# Substitutions in a nanobody against a bacterial monooxygenase

An aspartate on a helix stands out in this site on a bacterial antibiotic biosynthesis monooxygenase, because a loop of the starting nanobody gathers its hydrogen bonds around it. All structures and binding effects described here are computed predictions, not measurements.

Target sequence: MGATDPVVVLAHWHTTDDALDTVLAQIAALRPQSLAEPGCLDYQAFQSVLDPTHLVLVEHYRDAAALDEHLASPHYQELVMGRVRPLLTDRQVELLAPAPTS

Starting nanobody: EVQLVESGGGVVQPGRSLRLSCAASGFTLSYFIMHWVRQAPGKGLEWIGNILLAGTTYYNPSLKSLVTISRDDSTNTLYLQMNSLRAEDTAIYYCAKSDEPPFDSEFLKYLDYWGKGTLVTVSS

The two are predicted to dock like this:
Amino acid sequence: MGATDPVVVLAHWHTTDDALDTVLAQIAALRPQSLAEPGCLDYQAFQSVLDPTHLVLVEHYRDAAALDEHLASPHYQELVMGRVRPLLTDRQVELLAPAPTS
Amino acid sequence: EVQLVESGGGVVQPGRSLRLSCAASGFTLSYFIMHWVRQAPGKGLEWIGNILLAGTTYYNPSLKSLVTISRDDSTNTLYLQMNSLRAEDTAIYYCAKSDEPPFDSEFLKYLDYWGKGTLVTVSS
Repeated sequence: MGATDPVVVLAHWHTTDDALDTVLAQIAALRPQSLAEPGCLDYQAFQSVLDPTHLVLVEHYRDAAALDEHLASPHYQELVMGRVRPLLTDRQVELLAPAPTS
Repeated sequence: EVQLVESGGGVVQPGRSLRLSCAASGFTLSYFIMHWVRQAPGKGLEWIGNILLAGTTYYNPSLKSLVTISRDDSTNTLYLQMNSLRAEDTAIYYCAKSDEPPFDSEFLKYLDYWGKGTLVTVSS
């Protein structure tokens, strides 16, 4: 993955029934702050139909530097690391590149 | 298989400089957040700093003036440069791989893979 290539993040968050509403509230706060970053091109969250405690975030960043800015941002550190992460039972993150056009 | 192998530790005199290496295999360093962490004898883990995907670095404020983290993507190797070493810098130094960017020691439990560590002893 090149340093200037767009980056797509697919984040799988697994939580519990008791924590779900709290995690969803943090995502609702995260999205507008993430979209305010110059390099965040899109920020969406989805719930698994078969397991509502399995959430998937799909995020688009202009390049790797933009993702670095997101990960270091106060809203990421406060909401994701500080509030969401302790409520997750499991977490996986995939970095994806757009398919080649040529 | 993921492997992290630290090297460059040893006995050094106070005031000297030392560069530690962390050779990574089984994954590409620039796809992950890489950390340096140390543990002095009888102490808890202390986060030193990290390097993010595009090469941005962040440091523990108490160590910021003494350390520099860098990465060589062509050799898949992470480095920790330490200057003006003191006896209190005696510790086992670890590199660690993560998807998560903790910026303090409270979140080190979320780092998913650690090297075996390299011992640095600062002794007069």

Numbering runs sequentially along each chain and follows no antibody scheme. The aspartate is target D68, met by L52, L53, A54 and T56 of the binder's CDR2 loop. CDR1 touches target M1, while CDR3 covers target L71, Y76 and M81 and forms salt bridges with R85 and R91. Each mutant is made from the template, the best design so far, and compared with it.

## 1. Position 58

What does Y to F at binder position 58 do?

The mutant ranks worse, so the template stays. Either ring at this CDR2 position rests on target A72, and binder L52, A54 and T56 even add contacts with target L71 or D68. The contacts do not explain the decline.

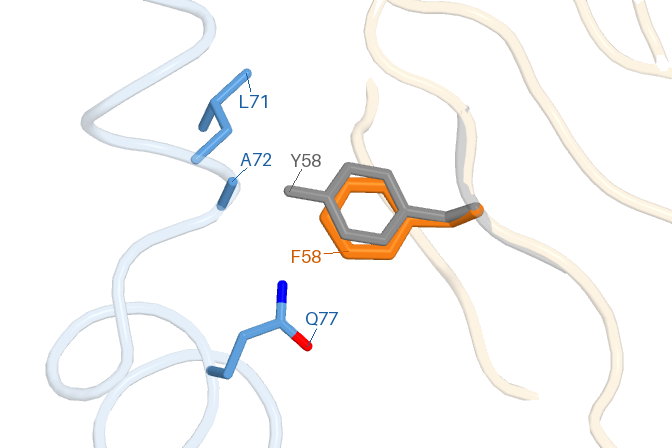
Y to F at position 58 near target L71, A72 and Q77, with the old binder laid onto the new pose, the old side chain gray, the new one orange and target residues blue. These views use one predicted model apiece and draw its polar contacts as dashes; the text follows the consensus of the predictions, so the two can differ.

## 2. Position 110

How does Y to W at position 110, in CDR3, fare?

The predicted effect is neutral, and Y110 is retained. Tyrosine lies against target R85, and the larger tryptophan also reaches M81 and P86. Touching more of the target need not improve a design.

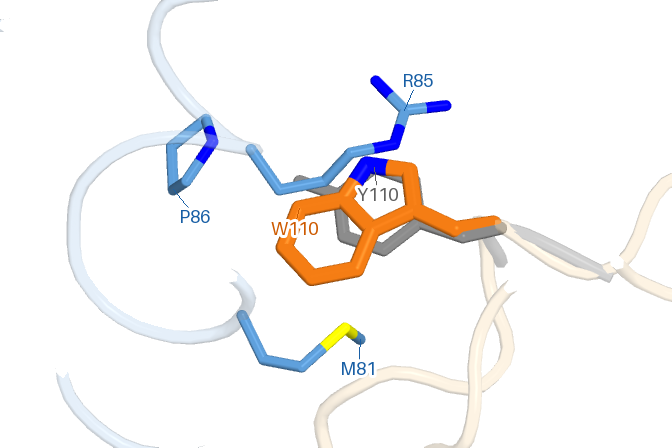
Y to W at position 110, beside target M81, R85 and P86.

## 3. Position 102

What follows from P to F at position 102, in CDR3?

This substitution is predicted to boost binding and enters the template. Proline only grazes target M81, while phenylalanine brushes both Q77 and M81, and binder Y110 now leans on that methionine. Added nonpolar cover may help, though the new ring's contacts are light.

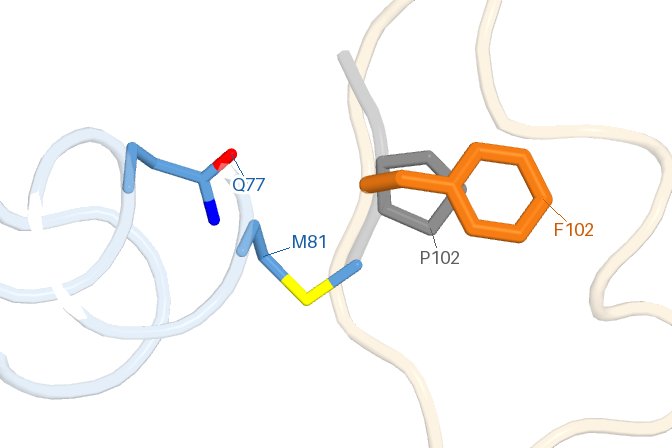
P to F at position 102, with target Q77 and M81.

## 4. Positions 31 and 103

What happens with Y to P at position 31 and F to P at position 103?

The mutant comes out ahead in the prediction and becomes the template. In CDR1, P31 gives up tyrosine's hydrogen bond to the target M1 backbone but lies along M1, G2 and A3. In CDR3, F103 had rested on target A72 and Q77, whereas P103 merely skims R85 and R91.

The pose shifts, bringing binder F32, I33 and L52 against target M1, L95 and L71, respectively. Binder Y58 and E100 lose their packing on target A72 and R85, and binder D99 loses a salt bridge to target R91. The new seating may be the benefit, but neither proline can be credited alone.

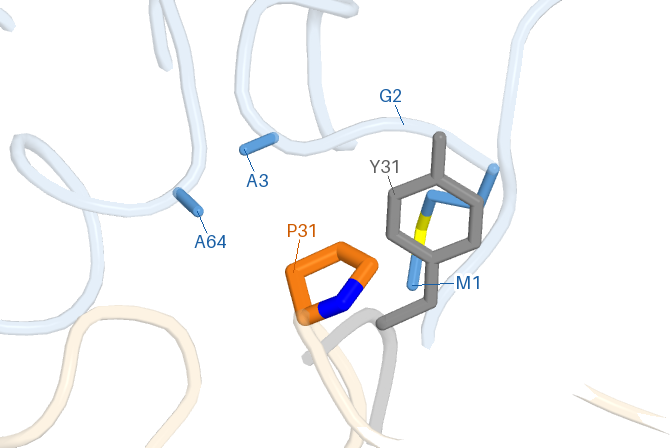
Y to P at position 31 near target M1, G2, A3 and A64, with the old binder laid onto the new pose.

## 5. Positions 58 and 102

How does Y to N at position 58 combine with F to V at position 102?

The pair ranks far worse and is dropped. In the shifted template, binder F102 nestles against target L71, Y76 and M81, with a backbone hydrogen bond to R85. Valine only grazes target Y76, N58 loses tyrosine's light contacts, and CDR1 loosens from the target's N-terminus. Losing the ring at 102 is a plausible cause, though not isolated here.

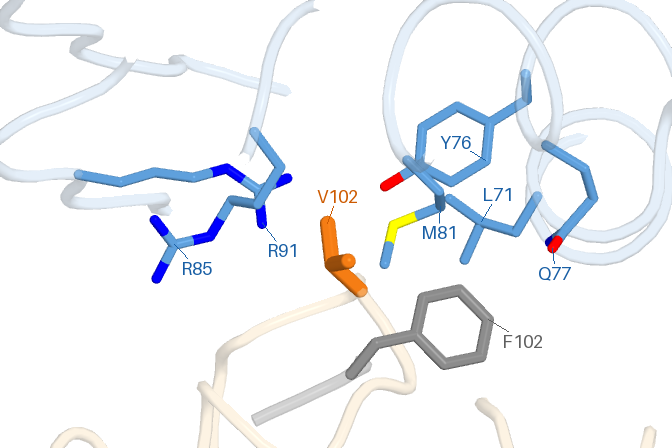
F to V at position 102, among target L71, Y76, M81 and R85.

## 6. Position 106

Does E to S at position 106 matter?

The mutant is about level by the score, and the template is unchanged. Neither side chain at this CDR3 position keeps steady contact with the target, which probably explains why removing the charge does so little.

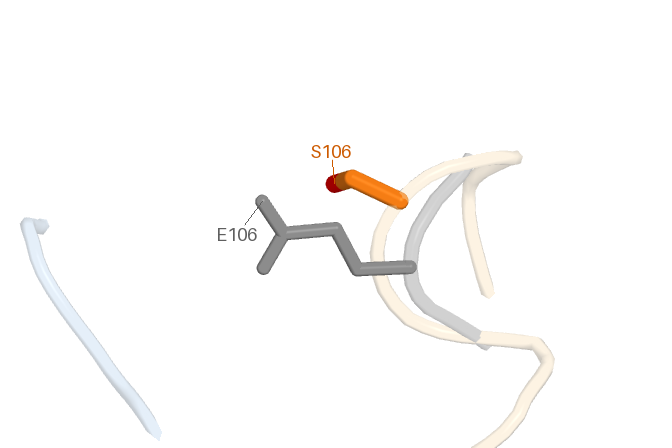
E to S at position 106, with no target residue near enough to draw.

## 7. Position 58

What does Y to F at position 58 do in the present template?

This time the mutant is superior by the score, and F58 is carried forward. Tyrosine now only brushes target L71, A72 and Q77, whereas phenylalanine settles onto A72. Binder E100 also gains target V93. In mutant 1, tyrosine already had the A72 contact, so the substitution's value appears to depend on the pose.

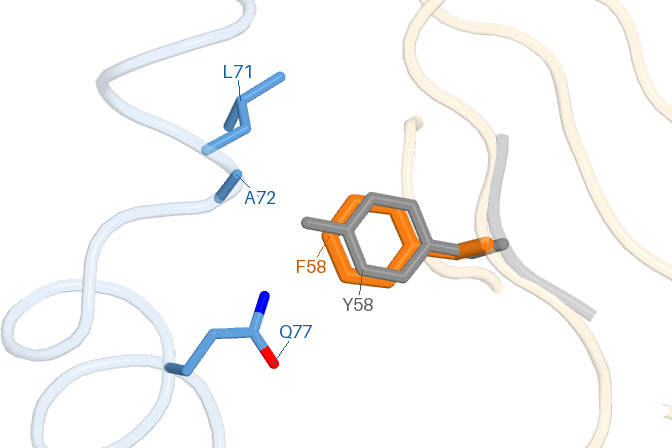
Y to F at position 58, facing target L71, A72 and Q77.

## 8. Position 102

What is the effect of F to Y at position 102?

It is predicted to diminish binding greatly, so F102 stays. Tyrosine keeps target Y76 and M81 and hydrogen-bonds to Q77, but loses L71 and the backbone hydrogen bonds to R85 and R91. CDR1 also sheds contacts. The added hydroxyl may draw the ring toward a polar partner and out of its nonpolar seat.

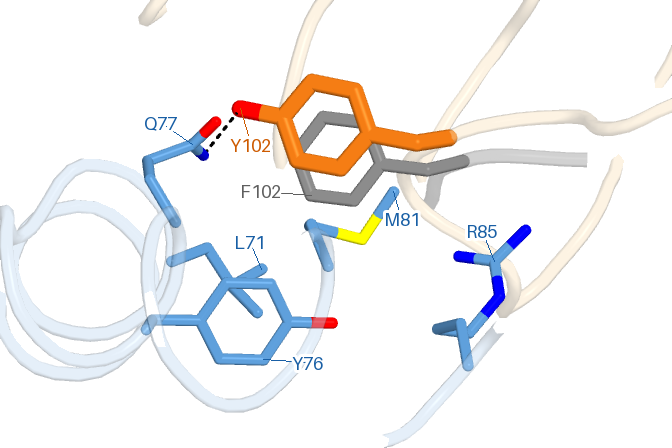
F to Y at position 102, with target L71, Y76, Q77 and M81.

## 9. Positions 52 and 53

What comes of L to K at position 52 with L to T at position 53?

The mutant falls far behind in the prediction and is discarded. Binder L52 had covered target D68 and L71, and L53 had fitted against V7, A64, L67 and L95. The mutant cannot be placed reliably, so its contacts are unknown. Charged and small polar side chains probably suit this largely hydrophobic patch poorly, but their effects cannot be separated.

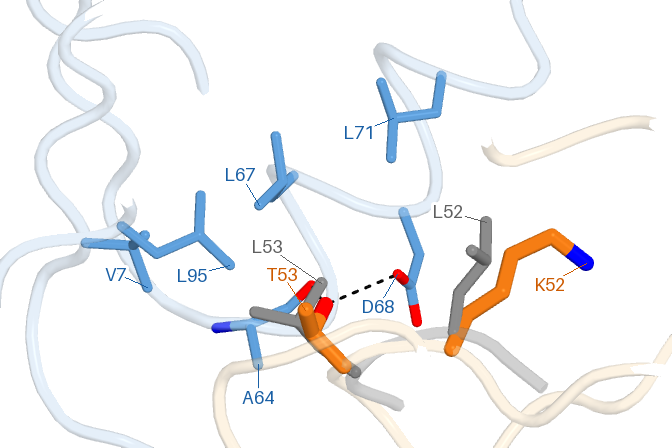
L to K at position 52 and L to T at position 53, near target V7, L67, D68, L71 and L95.

## 10. Position 58

How does F to Q at position 58 compare?

The predicted effect is strongly negative, and F58 remains. Glutamine trades the ring's packing on target A72 for glancing contact with L71, A72 and Q77. The pose shifts, and binder P31 leaves target M1, G2 and A3. A flexible amide seems unable to brace the binder as a ring does.

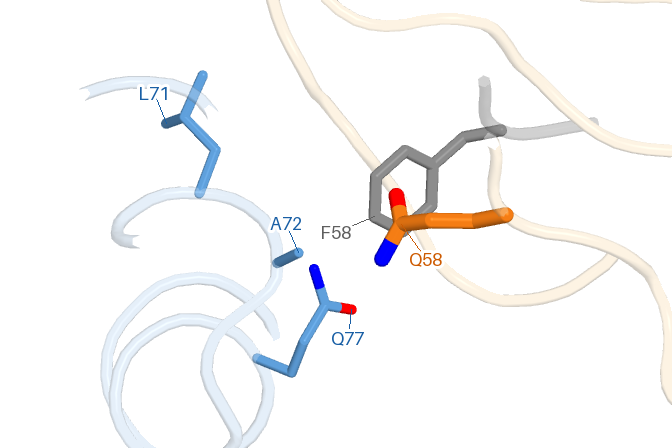
F to Q at position 58, beside target L71, A72 and Q77.

## 11. Positions 55 and 101

What about G to E at position 55 plus P to N at position 101?

This mutant is far inferior by the score and is set aside. In CDR2, E55 loses glycine's backbone hydrogen bond to target D68. In CDR3, N101 exchanges proline's packing on target L71 for hydrogen bonds with the L71 backbone and Q77. CDR1 loosens too. An acid near target D68 or a less rigid CDR3 could each contribute.

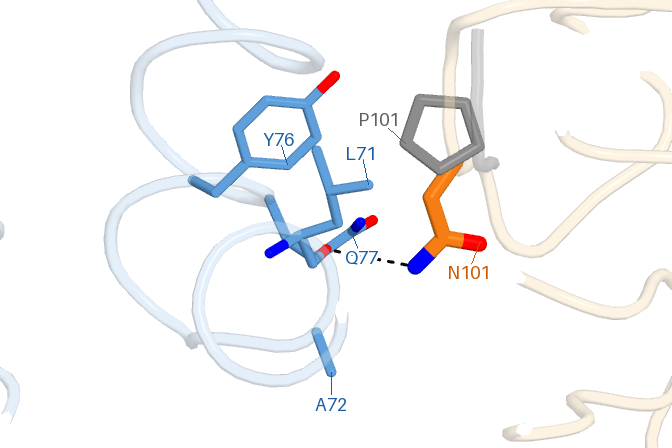
P to N at position 101 near target L71, Y76 and Q77, with the old binder laid onto the new pose.

## 12. Position 102

Where does F to G at position 102 rank?

It ranks far worse, leaving the template intact. Glycine just skims target M81 and R85, the ring's packing and the backbone hydrogen bonds disappear, and CDR1 again loses contacts. Together with mutant 8, this suggests that the site wants both bulk and a wholly nonpolar side chain.

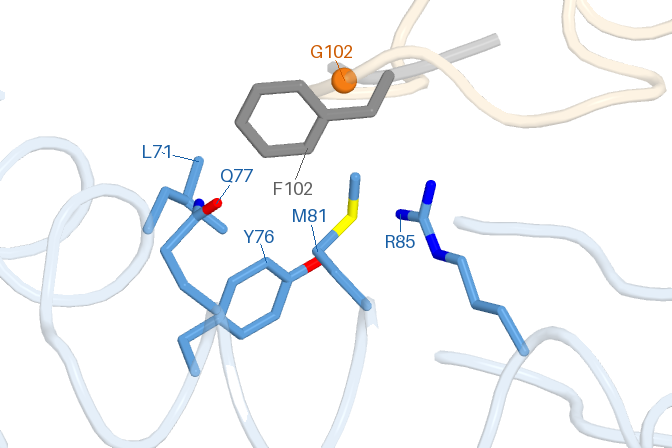
F to G at position 102, with target L71, Y76, M81 and R85.

## 13. Position 56

What does T to K at position 56, in CDR2, change?

The prediction is roughly a tie, so T56 stays. Lysine keeps the backbone hydrogen bond to target D68 but loses threonine's side-chain bond. In return it reaches target A72 and forms a salt bridge with E69. The gain and loss may cancel.

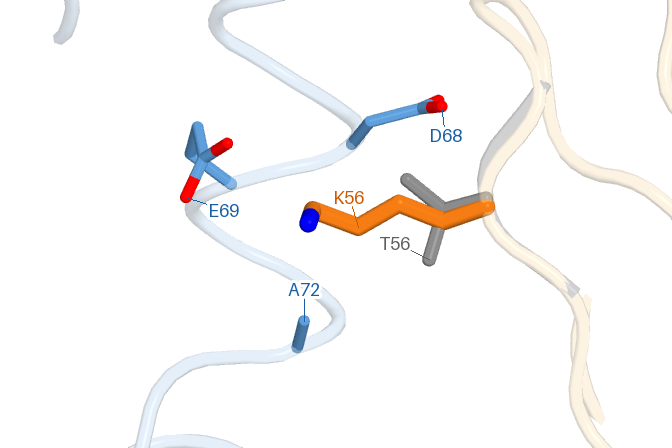
T to K at position 56, alongside target D68, E69 and A72.

## 14. Position 99

How does the design respond to D to T at position 99, in CDR3?

The mutant comes out behind in the prediction and is not kept. Aspartate lies along target strand residues V93, E94 and L95 and hydrogen-bonds to the L95 backbone. Threonine touches and bonds to V93 alone. This shorter hold, with lost CDR1 contacts, apparently outweighs gains such as a hydrogen bond from binder Y110 to target D90.

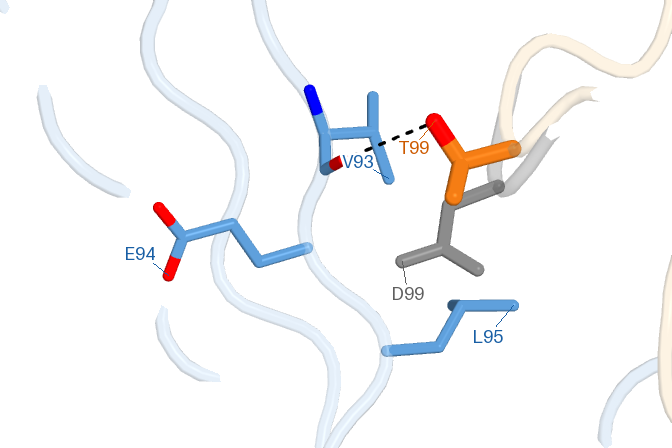
D to T at position 99, against target V93, E94 and L95.

## 15. Position 52

What results from L to F at position 52?

The substitution is predicted to diminish binding sharply, and L52 is retained. Both side chains rest on target D68 and L71, so the local contacts give no explanation. Binder P31 loses target G2 and A3, and binder F32 loses M1, perhaps because the bulkier ring disturbs the overall fit.

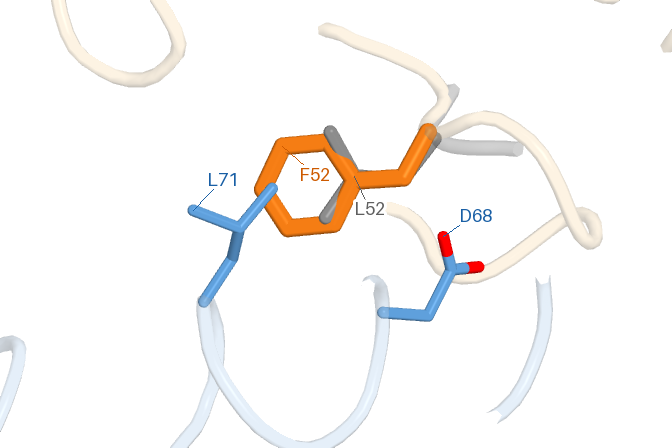
L to F at position 52, next to target D68 and L71.

## 16. Position 104

How does D to I at position 104, in CDR3, turn out?

By the score it is far inferior, so D104 stays. The aspartate forms a salt bridge with target R91, which isoleucine cannot make, and the mutant has no dependable modelled placement. The charge pair may help anchor the loop, although a change in loop shape is also possible.

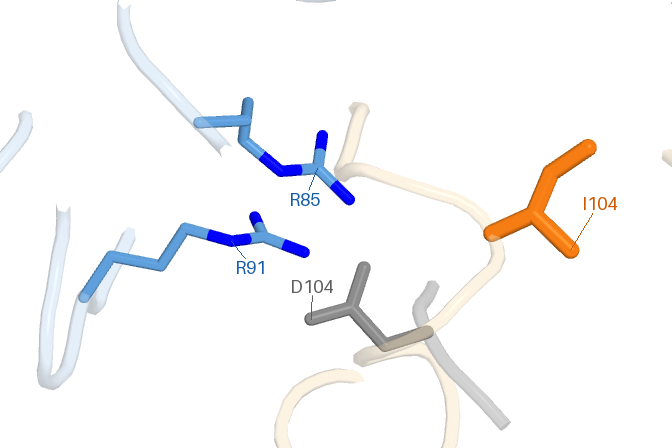
D to I at position 104 near target R85 and R91, with the mutant laid onto the template's pose.

## 17. Positions 31 and 102

What do P to Y at position 31 and F to V at position 102 do together?

Their predicted effect is strongly negative, and neither is adopted. Y31 regains its hydrogen bond to the target M1 backbone but gives up G2 and A3, while V102 holds only target M81. Binder F32, I33 and L53 lose target M1, L95 and V7, respectively. The result fits a preference for F102, but either substitution could contribute.

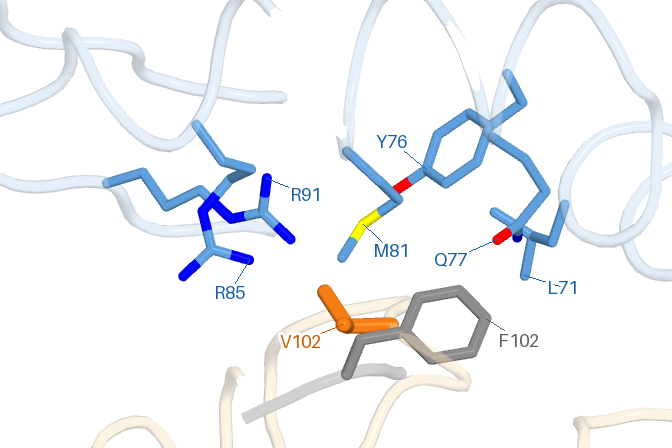
F to V at position 102, with target L71, Y76, M81, R85 and R91.

## 18. Positions 54 and 99

How do A to H at position 54 and D to M at position 99 fare?

Together they rank far worse, and the template stands. H54 keeps alanine's contacts with target A64, A65 and D68. M99 touches only target L95, without the hydrogen bond, and CDR1 loosens. The contacts point toward position 99, but a cost from histidine cannot be excluded.

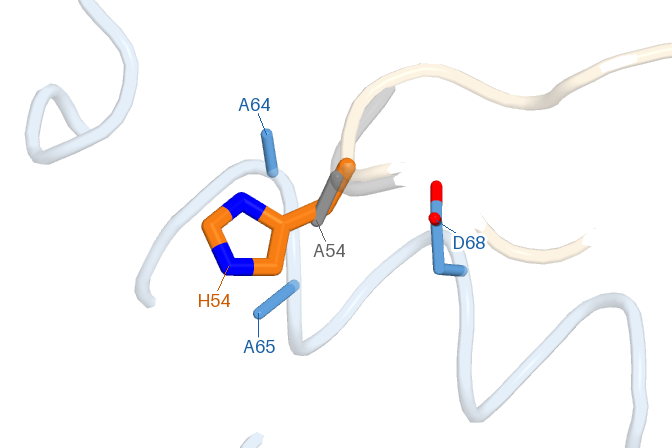
A to H at position 54, beside target A64, A65 and D68.

## 19. Positions 58 and 103

What happens when F to Q at position 58 accompanies P to D at position 103?

The mutant lands far behind in the prediction and is dropped. Q58 only grazes target A72 and Q77, and D103 loses proline's faint touch on target R91. The pose shifts, and although binder L52 and Y110 gain contacts, P31 leaves the target's N-terminus. Q58 alone is very costly in mutant 10, so little can be concluded about D103.

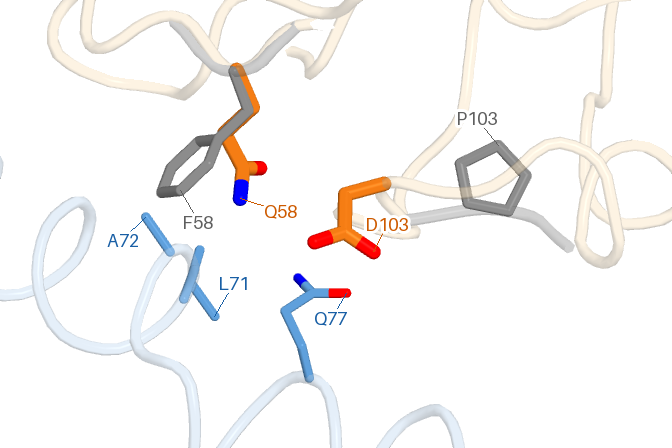
F to Q at position 58 and P to D at position 103, with target L71, A72 and Q77 and the old binder laid onto the new pose.

## What the target wants from a binder

The best design is mutant 7, which ranks far better than the start and has a confidently predicted interface. It carries Y to P at position 31, Y to F at position 58, P to F at position 102 and F to P at position 103.

Final sequence: EVQLVESGGGVVQPGRSLRLSCAASGFTLSPFIMHWVRQAPGKGLEWIGNILLAGTTFYNPSLKSLVTISRDDSTNTLYLQMNSLRAEDTAIYYCAKSDEPFPDSEFLKYLDYWGKGTLVTVSS

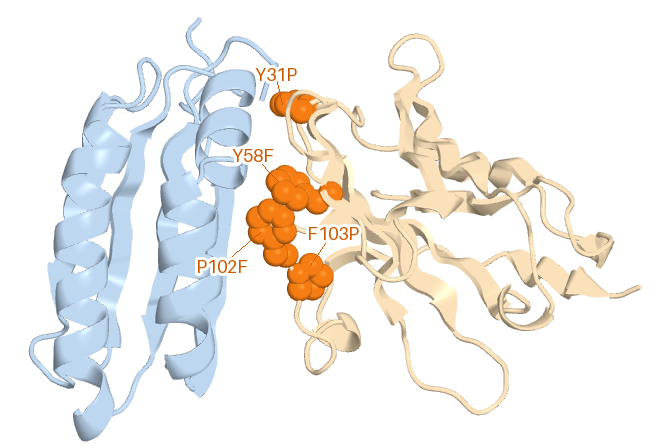
The final complex, with the target pale blue, the binder pale orange and side chains that differ from the start as orange spheres.

In CDR2, the predictions favor keeping L52 against target D68 and L71, L53 on the hydrophobic patch around V7, L67 and L95, and the backbone of positions 53 to 56 hydrogen-bonded to D68. They also favor binder P31 and P103, introduced as a pair, and in the resulting pose a phenylalanine at 58 against target A72.

In CDR3, they favor phenylalanine at 102 against target L71, Y76 and M81, aspartate at 99 along the target strand, and aspartate at 104 opposite target R91. Binder E100 pairs with target R85 and R91, but is never varied. Serine at 106, tryptophan at 110 and, in CDR2, lysine at 56 make little predicted difference.

The predictions disfavor shrinking F102 or adding a hydroxyl to it, glutamine at 58, phenylalanine at 52, and the tested replacements of D99 and D104. The same goes for K52 with T53, and E55 with N101. Many of these mutants also loosen CDR1 from the target's N-terminus, so a new local contact is best judged by what happens across the whole modelled interface.